Researcher: The target is a DinB-like domain-containing protein from the Terrabacteria group.

Target sequence: MQVNWHAEVSAQLTWYWDHVFRPSLEGLTDEEYLWEPVGNCWTVRPAGNGAFRCDWSWPTPTPPPFTTIAWRLCHLGANVMGIRANQHFGDGALTIEGIRWPGRAKDAVDFVEQAYRDWTSGVAALDEAGLARRSGYYEGPFSDQPLATLVLHVNREVVHHAAGIAQLRELYRDRRTIIPPPRPH

Starting nanobody: QVQLQESGGGLVQAGGSLRLSCAASGSISGDYWIGWYRQAPGKQRELVAAISNRGTIVYANSVKGRFTISRDNAANTVYLQMNSLKPEDTAVYYCNVLLFIERDDFLQYWGQGTQVTVSS

Computed backbone of the complex, before any changes:
């Protein structure tokens, strides 16, 4: 029995998206999208003139900031899939500075869906030889890894952040019953 | 944001040497890679050399033994010493910083590039 590894690697993401992640975004409101359960979160914030910015600083603070649903959706739509799809399957012109950050839940869902379609259609157009090619200079010091390694990395990042979003949605649902910490003396 | 300024490019005869410099504005502490890429006419951009914050160095096979990457942390500057230059080394050389956002994801910042031309 021969395994179609292109189909298996692609289906890992597309099955998870269709049956788990995309359904888990139903009913997402702006309040939940931007909910900050603790202080000093990284999130999406107004940047003036109707624009938004996504929190980021380098070096990353210690300890790392808590990330909101907004931040995680924006990270998936920009860093994980959108810019990568443009680099590997498009004209390479999309940069982090060119991202129009979504300030509202509906826009964020559209944003991540477009990035998902751009990424998955690019992967679907590859054959096994395409997956075996070097990932190239966009991946920096990892440029000699097979493109398949990058595809598996993207699958992992989507599952990782989607699980975090799902957990945040459960916490938000039950937020009024979260046990408060003991008061400091 | 990181801004990068390359210098040191130019015209040199085959067998000659050049030293490229890349000055980074802003903080470059934490987990990062900084390095040099090149793009010859009609070719894809390729890694030349990179150095991590931990001192790990990667070279392209085509430049090993001829090129040396180094950095001066006090001046936020990385250098590429290019010896025994060949006409095949002719390209625009770009400085790049790769900054980790999370454990295994990153952003990249590019300089504008400096031309290196090696005449035969």
């Amino acid at each position: 029995m021969q395994v179609n590894w292109h189909a298996e690697v692609s289906a890992q993401l597309t099955w998870y998206w269709d049956h788990v992640f995309r359904p888990s975004l139903e009913g997402l409101t702006d309040e939940e999208y931007l909910w900050e359960p603790v202080g000093n979160c990284w999130t999406v914030r107004p940047a003036g003139n109707g624009a938004f910015r996504c929190d980021w600083s380098w070096p990353t603070p210690t300890p790392p900031p808590f990330t909101t649903i907004a931040w995680r959706l924006c990270h998936l739509g920009a860093n994980v899939m959108g810019i990568r799809a443009n680099q590997h399957f498009g004209d390479g012109a999309l940069t982090i500075e060119g991202i129009r950050w979504p300030g509202r839940a509906k826009d964020a869902v559209d944003f991540v869906e477009q990035a998902y379609r751009d990424w998955t259609s690019g992967v679907a157009a590859l054959d096994e030889a395409g997956l075996a090619r070097r990932s190239g200079y966009y991946e920096g010091p990892f440029s000699d890894q097979p493109l398949a390694t990058l595809v598996l990395h993207v699958n992992r990042e989507v599952v990782h952040h989607a699980a975090g979003i799902a957990q945040l949605r459960e916490l938000y649902r039950d937020r009024r019953t979260i046990i408060p910490p003991p008061r400091p003396h | 944001q990181v801004q990068l300024q390359e210098s040191g490019g130019g015209l040199v005869q085959a067998g000659g040497s050049l030293r490229l410099s890349c000055a980074a504005s802003g903080s470059i502490s934490g987990d990062y890679w900084i390095g040099w890429y090149r793009q010859a006419p009609g070719k894809q951009r390729e890694l030349v050399a990179a150095i991590s914050n931990r001192g790990t160095i990667v070279y392209a096979n085509s430049v090993k033994g001829r090129f040396t990457i180094s950095r001066d942390n006090a001046a936020n500057t990385v250098y590429l010493q290019m010896n025994s230059l060949k006409p095949e080394d002719t390209a625009v050389y770009y400085c790049n910083v790769l900054l980790f956002i999370e454990r295994d994801d990153f952003l990249q910042y590019w300089g504008q590039g400096t031309q290196v031309t090696v005449s035969s």

Modeller: All structures and effects on binding here are computed, not measured.

Researcher: Numbering sequentially along each chain, what does W to M at nanobody position 33, in CDR1, do?

Modeller: It is expected to reduce affinity. W33 rests against target P141, whereas the methionine design cannot be placed reliably. A flat aromatic ring probably suits the proline better than a flexible chain does. The starting design remains the parent.

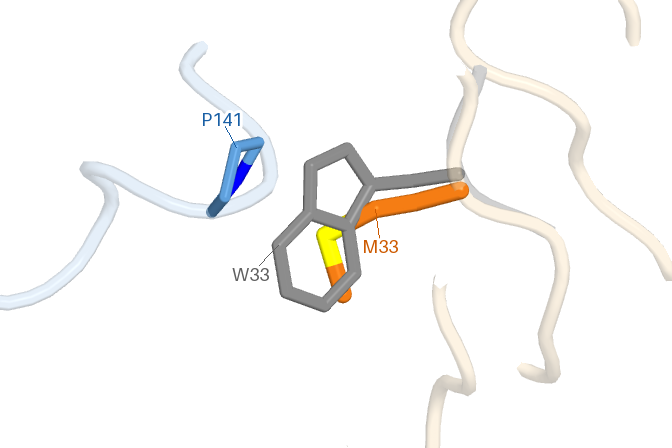
W to M at position 33 beside target P141, with the old side chain gray, the new one orange and the target blue. Throughout, dashed lines are the polar contacts of just the one model drawn; a bond that most other predictions lack is treated as absent in the text.

Researcher: What about Q to I at position 108, in CDR3?

Modeller: Predicted binding is improved, and this becomes the parent. Q108 hydrogen-bonds to the backbone of target Y138, while isoleucine only grazes that residue. Binder V2 takes over from Y32 in touching target W58, and binder E102 loses its hydrogen bond to target H161. These contacts do not explain the gain.

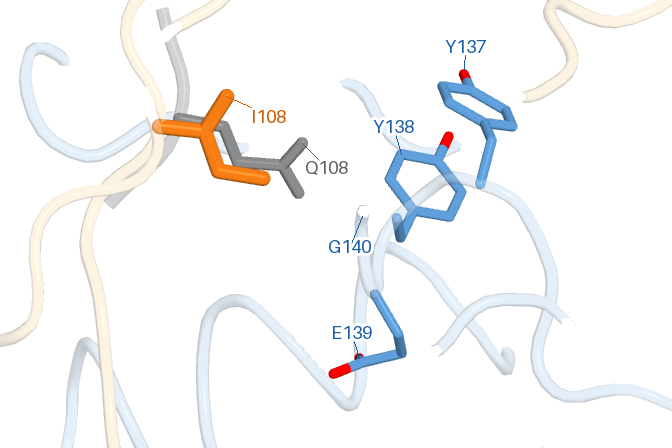
Q to I at position 108, with target Y137 through G140.

Researcher: Suppose we combine A to M at position 50, in CDR2, with D to G at 104 and D to K at 105, in CDR3.

Modeller: Predicted affinity falls sharply, so the parent stays. A50 lightly touches target P141, while D104 and D105 form salt bridges with target R156 and R84, respectively. The changed design has no dependable pose. Losing both acids and putting lysine near an arginine could be responsible, but no change is isolated.

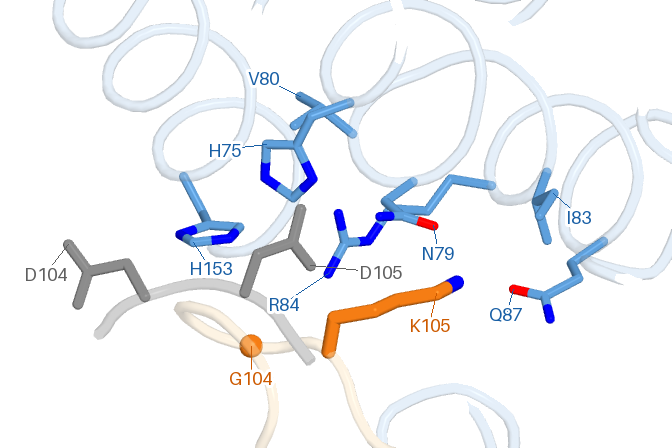
D to K at 105 and D to G at 104, with target residues including H75, R84 and H153.

Researcher: And A to T at position 50, with I to L at 101 and Y to L at 109, both in CDR3?

Modeller: That design comes out far behind in the prediction and is dropped. In the parent, A50 skims target P141, I101 nestles against target W56, H75 and N79, and Y109 hydrogen-bonds to target W56. Afterward, the nanobody's placement is uncertain. Leucine branches differently from isoleucine and lacks tyrosine's hydroxyl, either of which might matter.

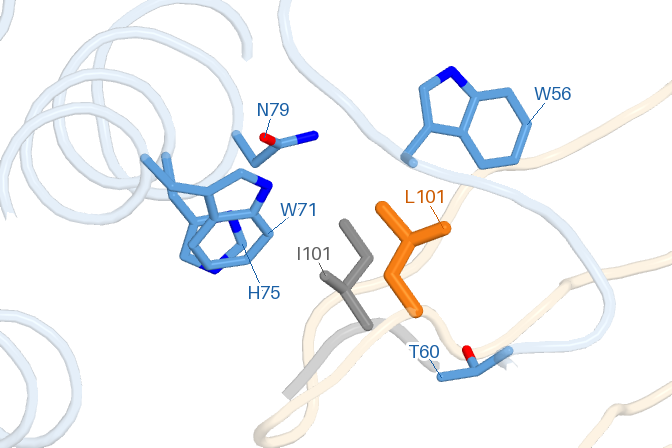
I to L at position 101, with target W56, T60, W71, H75 and N79.

Researcher: How do D to N at position 104 and D to F at 105 fare?

Modeller: Together they are expected to enhance affinity, and both are kept. Each aspartate has a salt bridge but also lies near the negative target E157. Neutral N104 hydrogen-bonds to target R84, H153 and E157, while F105 just brushes target N79. Relief of charge repulsion is plausible, though neither change can take sole credit.

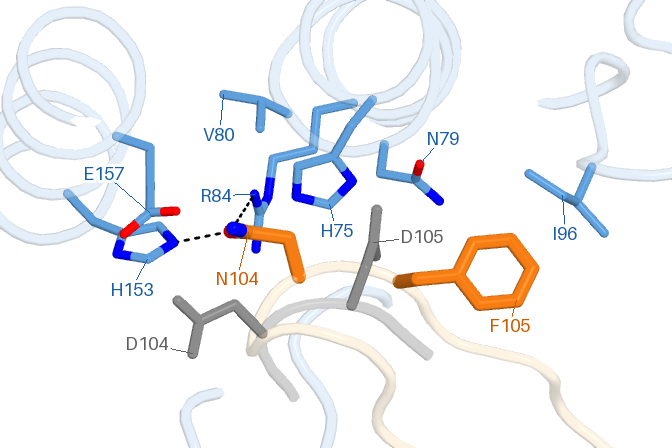
D to F at 105 and D to N at 104 near target N79, R84, H153 and E157, with the old binder laid onto the new pose.

Researcher: What of S to Y at position 29, in CDR1, with L to Y at 99 and F to Q at 105, in CDR3?

Modeller: The combination is computed to be strongly unfavorable and is discarded. In the parent, target W58 has a backbone hydrogen bond with S29 and lies against L99, and F105 brushes target N79. No trustworthy pose emerges afterward, so the cause is unclear.

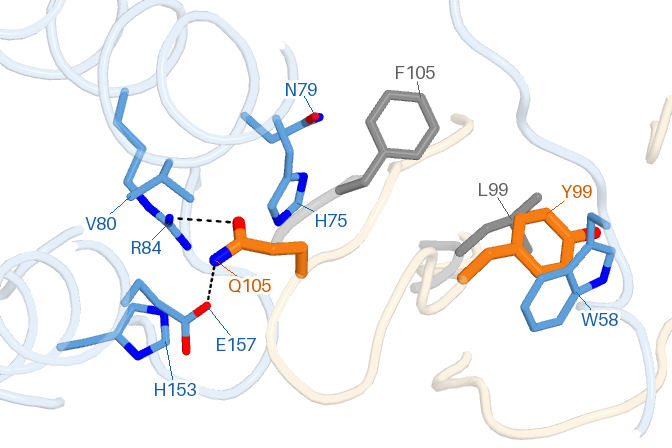
F to Q at 105 and L to Y at 99, with target residues including W58, H75 and N79.

Researcher: Does R to P at position 103, in CDR3, matter?

Modeller: Predicted binding is essentially unchanged, so R103 stays. Arginine sits near the like-charged target R156, whereas proline makes no lasting contact. Binder E102 gains a hydrogen bond to target H75, but binder L107 leaves target W56, so gains and losses may cancel.

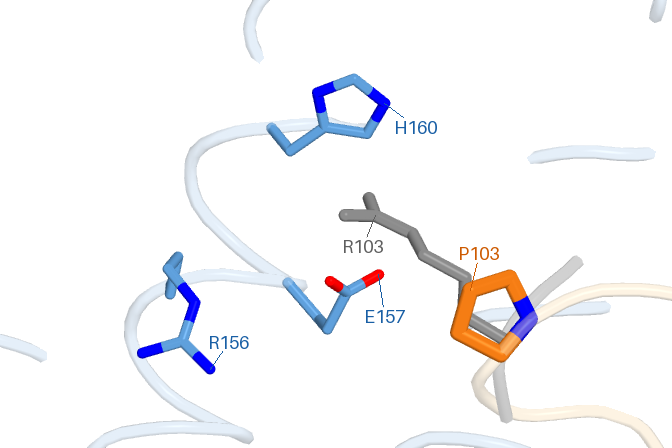
R to P at position 103, with target R156, E157 and H160.

Researcher: And its neighbor, E to M at position 102?

Modeller: The design comes out about level in the prediction and is not adopted. Glutamate lies against target W71, and methionine also reaches target W42. The added nonpolar contact brings no evident benefit.

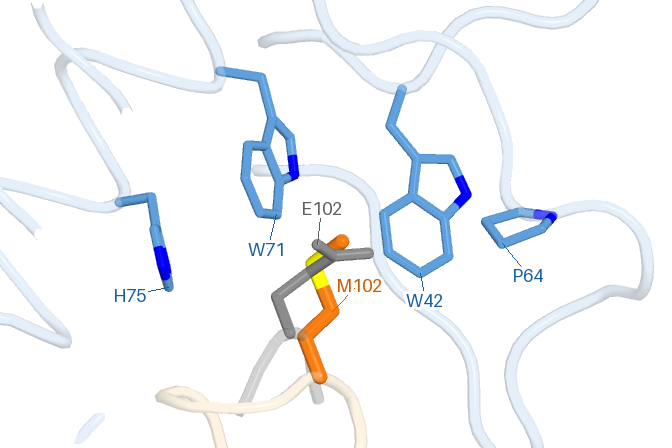
E to M at position 102, with target W42, P64, W71 and H75.

Researcher: What does S to F at position 29 do?

Modeller: Predicted affinity holds about steady, and serine stays. Both residues make a backbone hydrogen bond with target W58, which may explain the tolerance, although the ring adds contact with target P59.

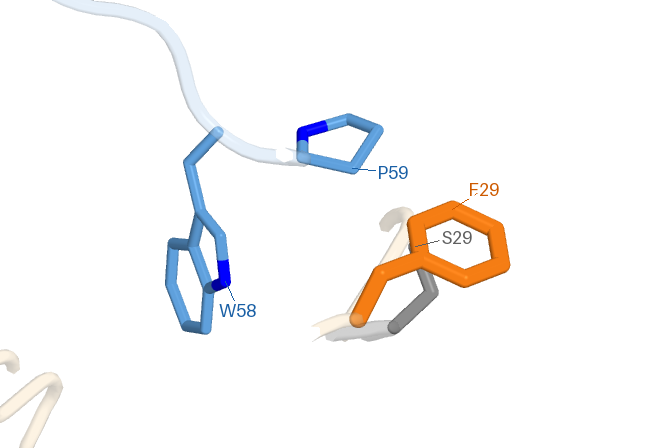
S to F at position 29, with target W58 and P59.

Researcher: How about D to V at position 31, also in CDR1?

Modeller: Predicted binding is reduced, so the parent stands. Valine settles against target W58, which aspartate hardly reaches. However, hydrogen bonds from binder S29 to target W58 and from binder N104 to target R84 disappear. Closer local contact may cost the fit elsewhere.

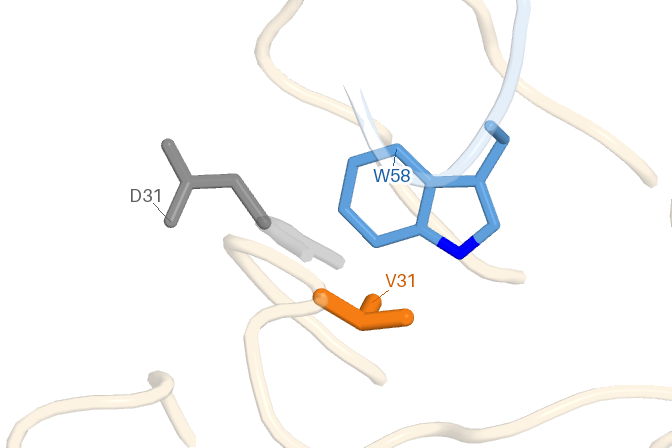
D to V at position 31, with target W58.

Researcher: What does W to M at position 33 do in this parent?

Modeller: Predicted affinity falls steeply, and the change is rejected. Tryptophan still leans on target P141, and with methionine the binding arrangement is again uncertain.

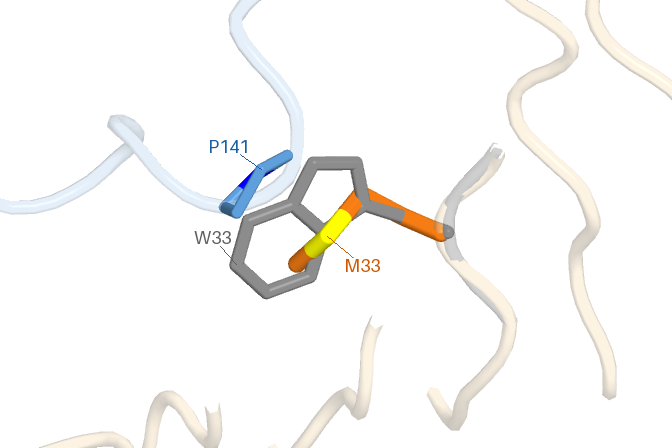
W to M at position 33 by target P141, with the variant laid onto the earlier design's pose.

Researcher: And W to I at position 33?

Modeller: It is computed to be highly unfavorable too, so W33 remains. Isoleucine yields no convincing pose, suggesting that target P141 needs a broad ring rather than just a hydrophobic partner.

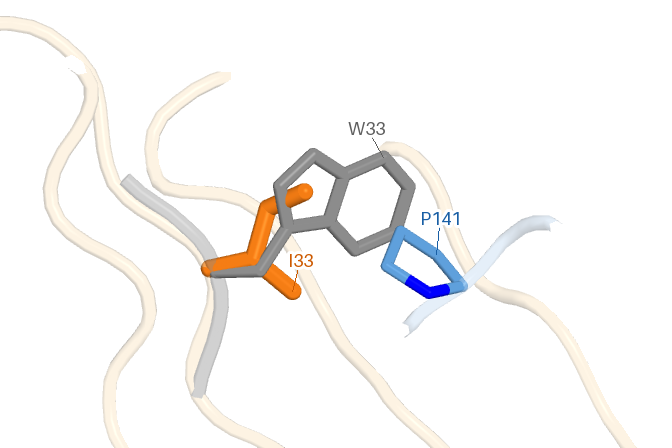
W to I at position 33 by target P141, with the variant laid onto the earlier design's pose.

Researcher: What happens with L to K at position 99?

Modeller: Predicted binding is greatly reduced, and leucine stays. L99 presses against target W58, while lysine finds no stable partner and the nanobody docks differently. A charged chain is probably a poor substitute in this nonpolar contact.

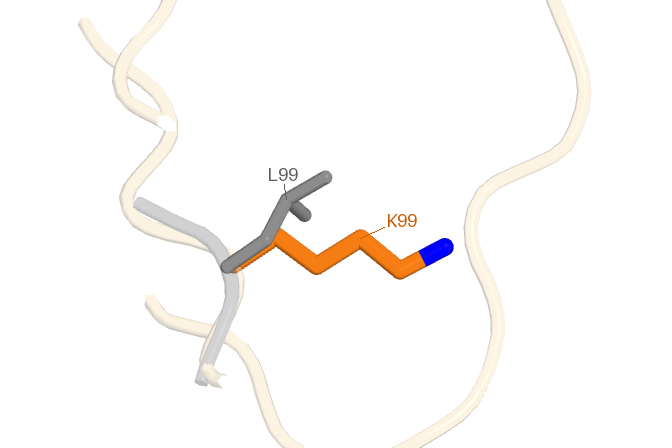
L to K at position 99, with the old binder laid onto the new pose.

Researcher: And I to H at position 108?

Modeller: Predicted affinity rises, giving a new parent. I108 has no persistent contact here, whereas histidine hydrogen-bonds to the backbone of target Y138. Binder V58 also meets target P141, and binder R103 meets target E157 and H160. Glutamine bonds to the same backbone yet trails isoleucine in the earlier prediction, so that bond alone is unlikely to explain the gain.

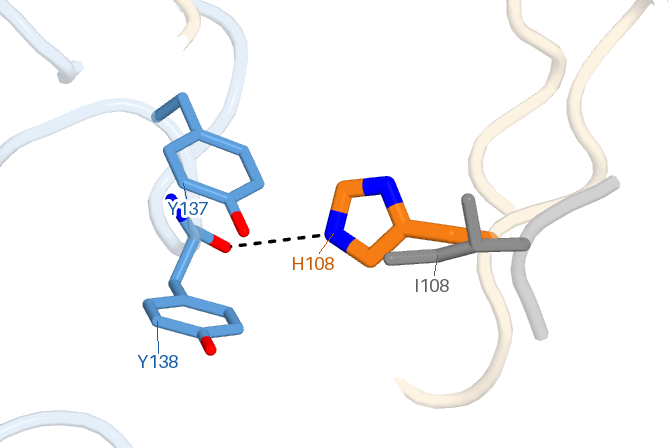
I to H at position 108, with target Y137 and Y138.

Researcher: Consider I to M at position 34, in CDR1, with R to P at 103 and F to W at 105.

Modeller: The set is computed to be roughly neutral and is not kept. Neither residue at 34 engages the target. Proline gives up R103's salt bridge to target E157 and hydrogen bond to target H160. F105 lies on target E139, P141 and F142 in this parent, while W105 contacts target W56, W71, H75, N79 and I96, hydrogen-bonding to N79. The larger ring may offset the lost arginine.

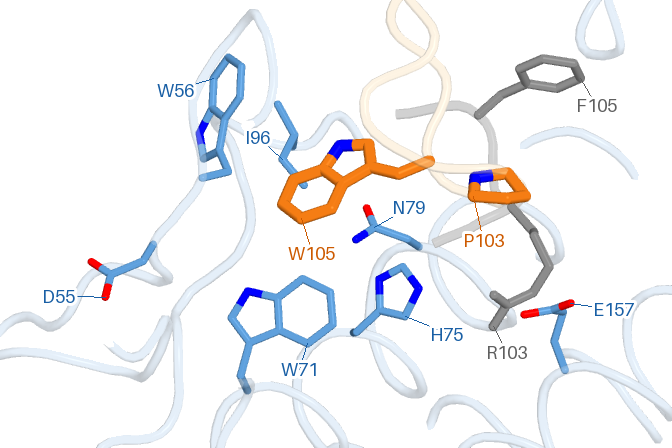
F to W at 105 and R to P at 103, with target residues including W56, W71, N79 and E157.

Researcher: What about L to W at position 99?

Modeller: It comes out behind in the prediction, so the parent stays. Both side chains contact target W58, but binder R103 loses its bonds to target E157 and H160. The extra bulk may displace the loop.

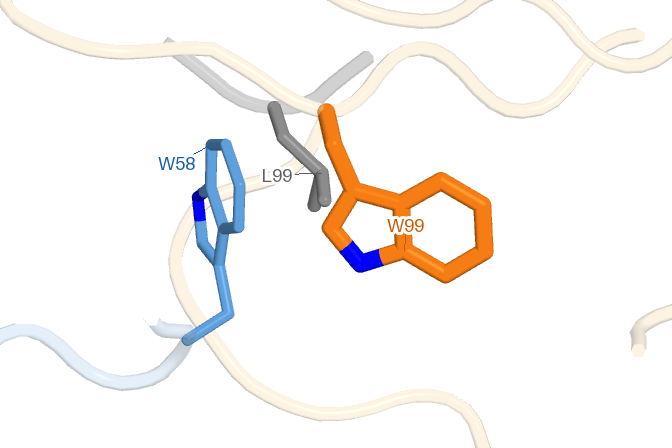
L to W at position 99, with target W58.

Researcher: And R to T at position 54, in CDR2, with F to I at 100 and N to D at 104, in CDR3?

Modeller: This design comes out ahead in the prediction, and all three changes are kept. Neither residue at 54 holds a target contact, and both at 100 only graze target W58. D104 trades asparagine's wider hydrogen bonding for a salt bridge with target R84, keeping a bond to target H153 despite the nearby charge of target E157. Binder F105 gains contact with target W56 and N79. The salt bridge may help, but its effect is not isolated.

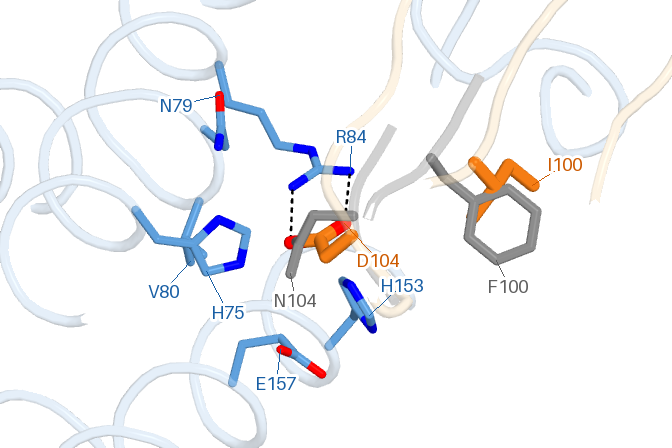
N to D at 104 and F to I at 100, with target residues including R84, H153 and E157.

Researcher: Which design is best overall?

Modeller: That one, with predicted binding far improved over the start. It carries T54, I100, F105 and H108, with position 104 back to aspartate.

Final sequence: QVQLQESGGGLVQAGGSLRLSCAASGSISGDYWIGWYRQAPGKQRELVAAISNTGTIVYANSVKGRFTISRDNAANTVYLQMNSLKPEDTAVYYCNVLLIIERDFFLHYWGQGTQVTVSS

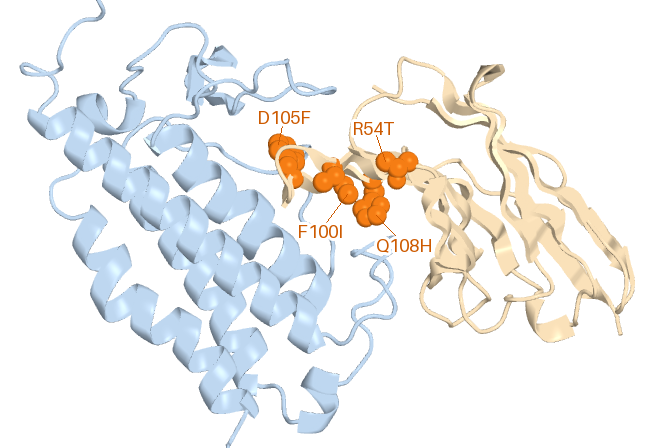
The final complex, with the target pale blue, the binder pale orange and side chains that differ from the start as orange spheres.

Researcher: What does this target want from a binder?

Modeller: The predictions favor tryptophan at binder position 33 against target P141, and leucine at 99 against target W58. Binder I101, F105 and L107 form a hydrophobic group around target W56, while framework Y37, R45 and W110 meet target Y137, though their individual importance is untested. Histidine is favored at 108, beside the backbone of target Y138. Near target R84, H153 and E157, the better designs pair aspartate or asparagine at 104 with an aromatic ring at 105, rather than two acids.

Binder positions 29, 102 and 103 tolerate the single changes tried. The predictions argue against methionine or isoleucine at 33, lysine or a bulky ring at 99, and valine at 31, where a closer local contact comes with lost hydrogen bonds elsewhere.